# Mutating a minibinder against a bacterial kinase

The target is a bacterial kinase.

Target sequence: MAGQLVIFVGLQAAGKSSFFRERFASTHAHVSKDLMPRAARDKESRQLAQIEQALLIGQPVVVDNTNPRAADRAPLIELARRYEARVVGYFFEPGIQDSLRRNAAREPQVPKVAIFTTAKKLQPPSFEEGFDEIHDVRLAEGGGFSVAQRAR

Starting binder: EEEEEELEEEEADTEEELRMAIMMYADASRNGDEWKPRFFRREIILARRRLAEVRRRRRRSRRRHHHHH

Co-folded model of the target and the binder:
Amino acid sequence: MAGQLVIFVGLQAAGKSSFFRERFASTHAHVSKDLMPRAARDKESRQLAQIEQALLIGQPVVVDNTNPRAADRAPLIELARRYEARVVGYFFEPGIQDSLRRNAAREPQVPKVAIFTTAKKLQPPSFEEGFDEIHDVRLAEGGGFSVAQRAR
Amino acid sequence: EEEEEELEEEEADTEEELRMAIMMYADASRNGDEWKPRFFRREIILARRRLAEVRRRRRRSRRRHHHHH
Repeated sequence: MAGQLVIFVGLQAAGKSSFFRERFASTHAHVSKDLMPRAARDKESRQLAQIEQALLIGQPVVVDNTNPRAADRAPLIELARRYEARVVGYFFEPGIQDSLRRNAAREPQVPKVAIFTTAKKLQPPSFEEGFDEIHDVRLAEGGGFSVAQRAR
Repeated sequence: EEEEEELEEEEADTEEELRMAIMMYADASRNGDEWKPRFFRREIILARRRLAEVRRRRRRSRRRHHHHH
């Protein structure tokens, strides 16, 4: 049975973890650098090992990081292709002012510079990267999500 | 007071955010990308609106302290 690799793309404080909890937590493994203890070394290698383990047994998996550049996503997509898994992207509509506001209202916070740095790196996902599906996600006022599948 | 100090800090923070967005807009514009300049242009507009709002609140706060209790 082919697995599924879901890749989130977006700024810090864009609602990614909340979206995971609402839509994926009951069915998908959760891979995030934020879940790794302390200042663990080789987080990227550990993350790839976690993803590969899930794909090997056909367990669907979400990569819940900012994943801002195509170069950051390429090794994930290549790994999914090795296991013939479906590759699905969720692009969280970026808004620096929105992320700054949400970050200021939560714990733990990231430095403001991290949000701007991520925004500078950000490349919207494209089908040319090898995604089978791309979904565009907006946070609605009141805390809900609006999700639209992008046309090819 | 504490309110006035908080508003002063918020203004300085917002000014810095605006400067950063302007810098990133200029950089993205030089690279010929279509999406990124539009994204940062919108962020500049939003930051300007917020800064104007913070400055209005700060002016009101100074008037209240002038009449102080």

All structures and binding changes here were computed, and none was checked by experiment.

## E17V

Binder E17, in helix 1, lay against target L100, K112 and F116 and formed a salt bridge with K112. Valine was predicted to strengthen binding, and this mutant became the working design. V17 touched target I96 and F116, while binder E9 picked up a salt bridge to K112. A compact hydrophobe probably suited this greasy patch.

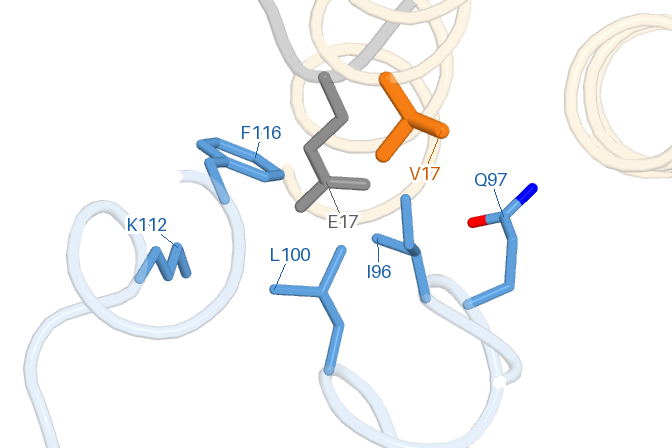
E17V beside target I96, L100, K112 and F116, with the old side chain gray, the new one orange and target residues blue. Each close-up shows one of several predicted models, with close polar atoms joined by dashes; the discussion ignores those that don't recur across predictions.

## E1S, V17D and K36L

Binder E1 had no lasting contact, V17 touched target I96 and F116, and K36, in helix 2, hydrogen-bonded to the target's K120 backbone. The combination was predicted to be neutral and was not kept. D17 paired with K112 as binder E9 and D13 let go of it, and L36 only leaned on K120. Gains and losses may have cancelled.

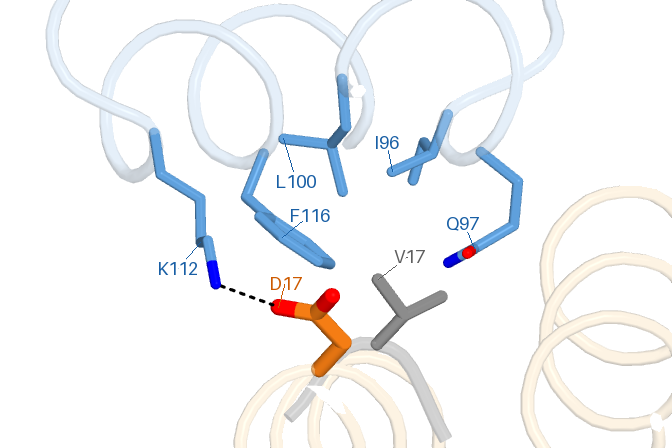
V17D near target I96, K112 and F116.

## E16D, F39I and E43D

Binder E16 touched target F116, F39 covered P94 and I96, and E43 hydrogen-bonded to the I96 backbone. Predicted affinity decreased sharply, so the mutant was dropped. D43 still bonded to the backbone, but D16 left F116 and I39 lost I96. Either loss could have contributed.

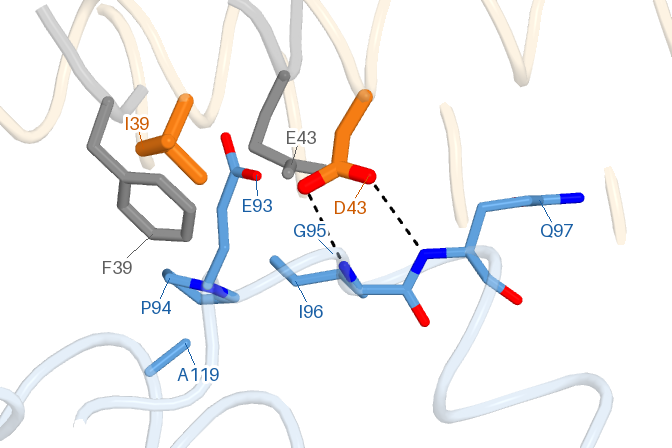
E43D and F39I around target P94, G95, I96 and Q97.

## F39L

Here only binder F39, resting on target P94 and I96, was replaced. Predicted binding was much weaker, and phenylalanine stayed. L39 reached P94 but not I96, which suggested that the side chain needed to span both.

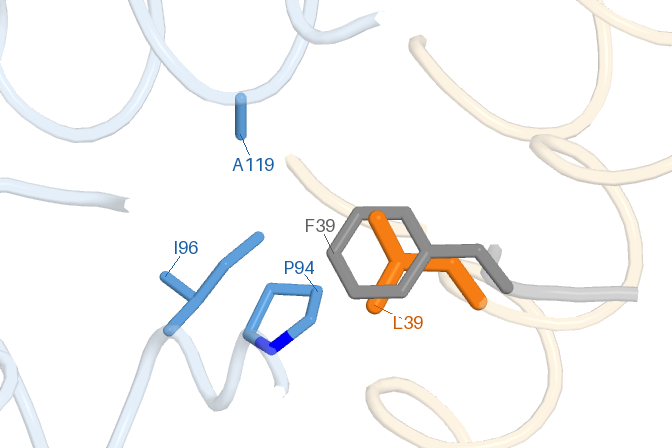
F39L beside target P94, I96 and A119.

## V17F

Binder V17, between target I96 and F116, became phenylalanine. This was predicted to weaken binding and was discarded. F17 added contacts with target Q97 and L100, but binder E9, D13 and E16 lost some of theirs. The ring may have been too bulky for helix 1 to sit well.

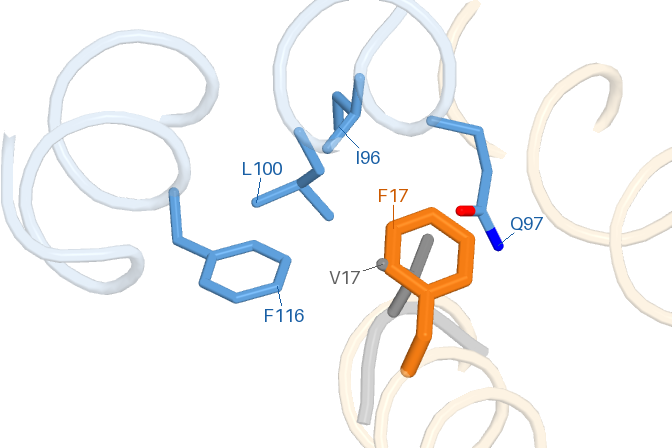
V17F among target I96, Q97, L100 and F116.

## V17D, A21L and M24L

In helix 1, V17 touched target I96 and F116, A21 had no regular partner, and M24 rested on target K120. Together the mutations were predicted to stabilize the complex, and they entered the working design. D17 formed a salt bridge with K112, L21 reached F116, and L24 stayed on K120. Charge pairing alongside extra hydrophobic cover was a plausible cause, though no mutation was tested alone.

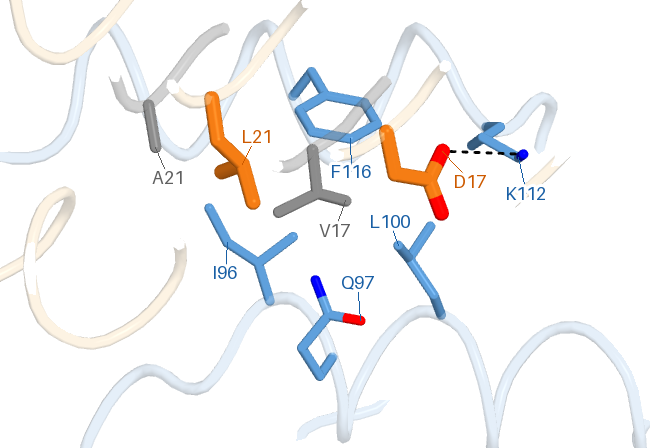
V17D and A21L near target I96, K112 and F116.

## D17Y

Binder D17 paired with target K112 and touched F116. Tyrosine was predicted to be strongly deleterious and was rejected. Y17 spread over I96, Q97, L100 and F116, but the salt bridge vanished and binder L21 came off F116. As with phenylalanine, crowding seemed likely.

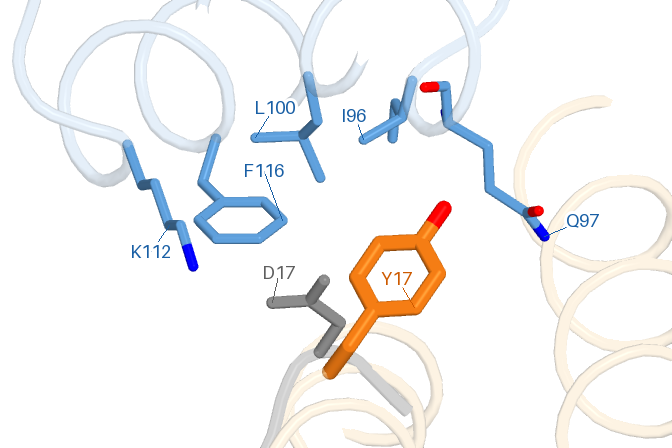
D17Y among target I96, Q97, L100, K112 and F116.

## L46I

Binder L46, in helix 2, only grazed target Q97. With isoleucine, predicted affinity was essentially unchanged, so leucine remained. I46 made fuller contact with Q97, but this polar neighbor apparently offered little to a hydrophobe.

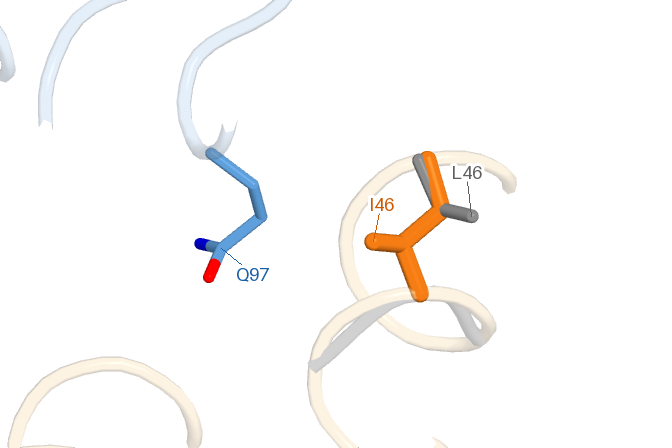
L46I next to target Q97.

## K36Q

Binder K36 donated a hydrogen bond to the target backbone at K120. Glutamine was predicted to be neutral and was not adopted. Q36 bonded to the backbone of A119, K120 and L122, suggesting that a neutral donor could stand in for a charged one.

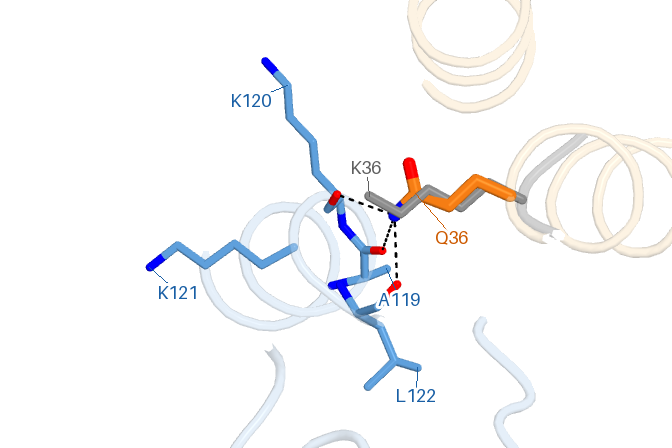
K36Q beside target A119, K120 and L122.

## D17E, D27F and K36R

Binder D17 paired with target K112, D27 brushed K120, and K36 bonded to the K120 backbone. Predicted binding hardly moved, and the working design stood. E17 and R36 preserved those polar interactions, as similar side chains often do, while F27 lay against K120 without evident benefit.

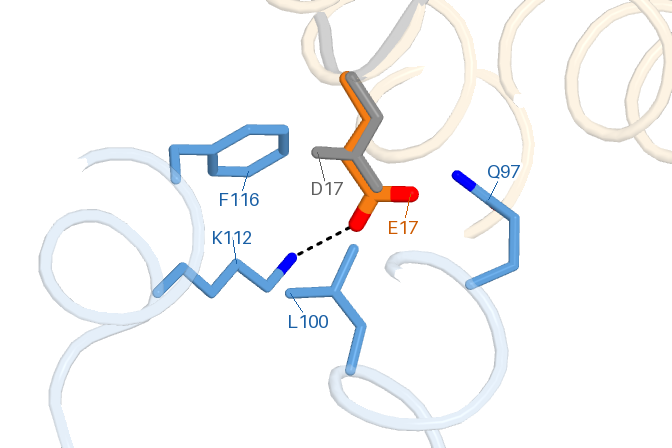
D17E near target L100, K112 and F116.

## F39M

Binder F39, spanning target P94 and I96, was changed to methionine. The swap was predicted to be neutral and was not retained. M39 kept both contacts, unlike leucine or isoleucine, so reach probably mattered more than aromaticity.

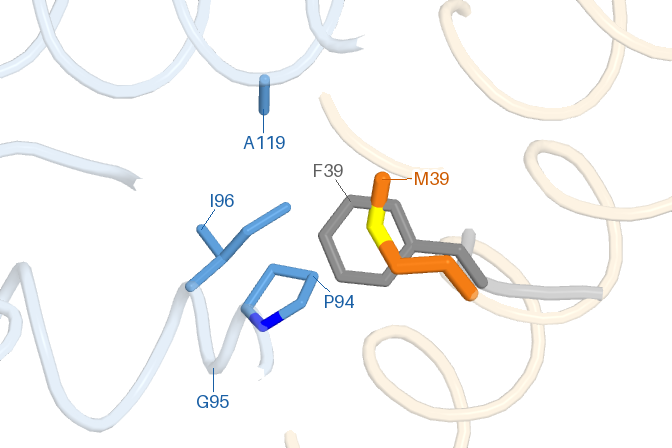
F39M beside target P94 and I96.

## D17Y, M20L and F39L

Binder D17 paired with target K112, M20 lay on F116, and F39 covered P94 and I96. This set was predicted to destabilize the complex severely and was dropped. L20 held on to F116, but Y17 lacked the salt bridge and L39 missed I96. Both D17Y and F39L had been damaging alone, so M20L could not be judged.

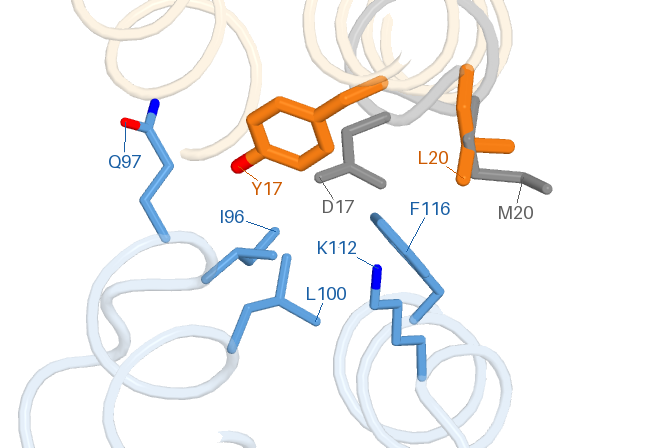
D17Y and M20L around target I96, L100, K112 and F116.

## E43Y

Binder E43 sat against target G95 and I96 and hydrogen-bonded to the backbone of I96 and Q97. With tyrosine, predicted affinity decreased greatly, and glutamate stayed. The mutant could not be placed reliably, leaving its contacts unknown. A carboxylate suits the exposed backbone NH groups at the start of a helix, and a bulky phenol probably could not replace it.

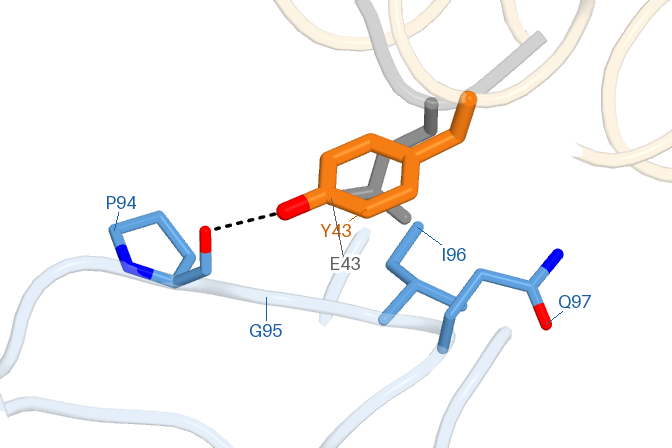
E43Y near target G95, I96 and Q97.

## P37R

Binder P37, in helix 2, made no consistent contact with the target. Arginine was predicted to be beneficial and joined the working design. R37 did not engage the target either, although binder W35 gained target F91 and D17 settled against K112. Removing a proline may have improved the helix, but the contacts alone did not explain the gain.

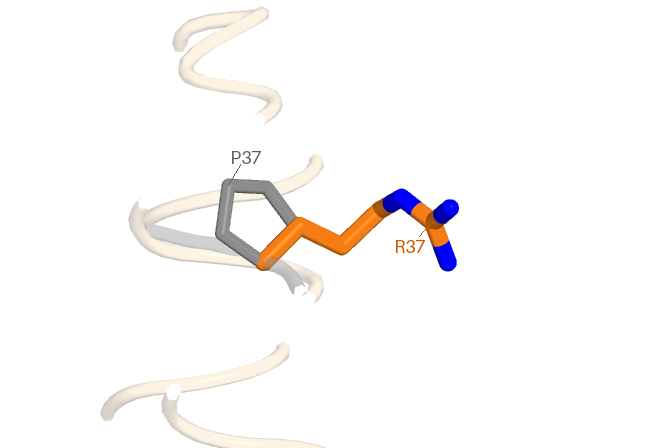
P37R, with no target residue near enough to be drawn.

## D17Q, W35A and F39L

Binder D17 paired with target K112, W35 nestled among F91, P94, L122 and P124, and F39 covered P94 and I96. Predicted binding was far weaker, and the mutant was set aside. Q17 formed no salt bridge, A35 lost the whole hydrophobic cluster, and L39 again missed I96. With F39L already costly alone, the share of the other mutations was unclear.

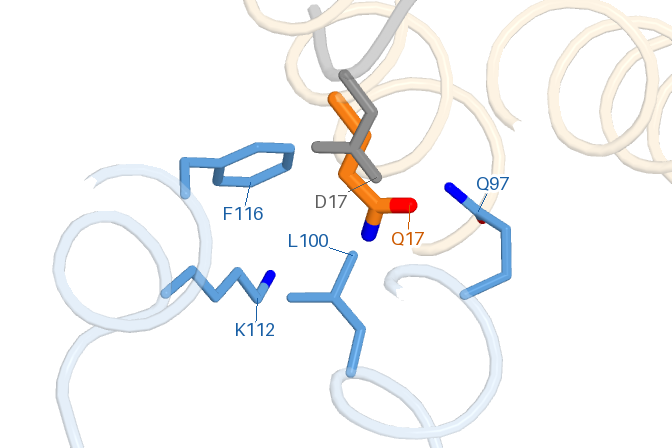
D17Q near target L100, K112 and F116.

## D17V, F40L and L46D

Binder D17 paired with target K112, F40 touched I96 and A119, and L46 met Q97. Predicted affinity stayed about level, so these mutations were not carried forward. V17 contacted Q97, L100 and F116, while L40 and D46 only skimmed the target. Binder L21 gained I96, perhaps compensating for the smaller residue at 40.

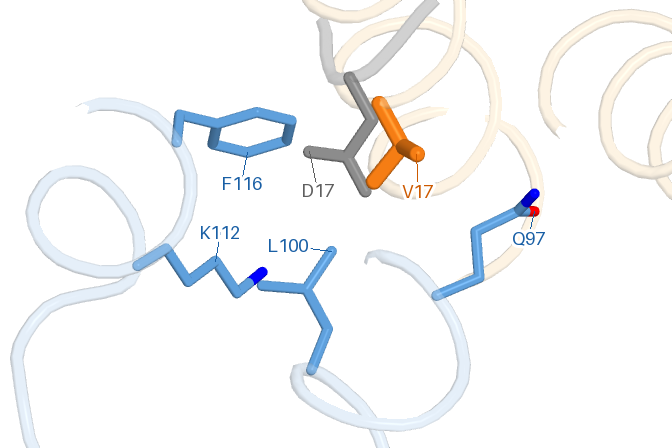
D17V near target Q97, L100, K112 and F116.

## What this target wants from a binder

The best design carried E17D, A21L, M24L and P37R. Its predicted binding was much stronger than that of the starting binder, and its interface was modelled with confidence.

Final binder: EEEEEELEEEEADTEEDLRMLIMLYADASRNGDEWKRRFFRREIILARRRLAEVRRRRRRSRRRHHHHH

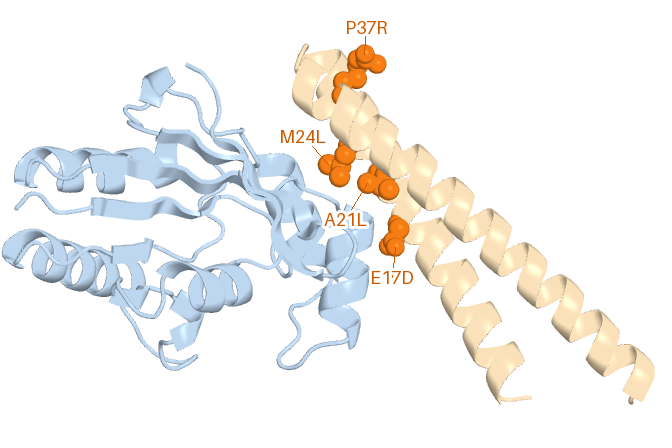
The final complex, with the target pale blue, the binder pale orange and side chains that differ from the start as orange spheres.

On binder helix 1, the predictions favored a modestly sized residue at 17, either an acid pairing with target K112 or a valine against F116. Hydrophobes at 20 and 21 covered F116, and L24 rested on K120.

On helix 2, they favored phenylalanine or methionine at 39, long enough to span target P94 and I96, and a carboxylate at 43 facing the backbone of I96 and Q97. Arginine was preferred over proline at 37. W35 filled the target's F91, P94, L122 and P124 cluster, although it was never mutated alone. Binder positions 36 and 46 appeared tolerant, and so did 40 in its one combined test.

The predictions argued against aromatic rings at 17, leucine and probably isoleucine at 39, and tyrosine at 43.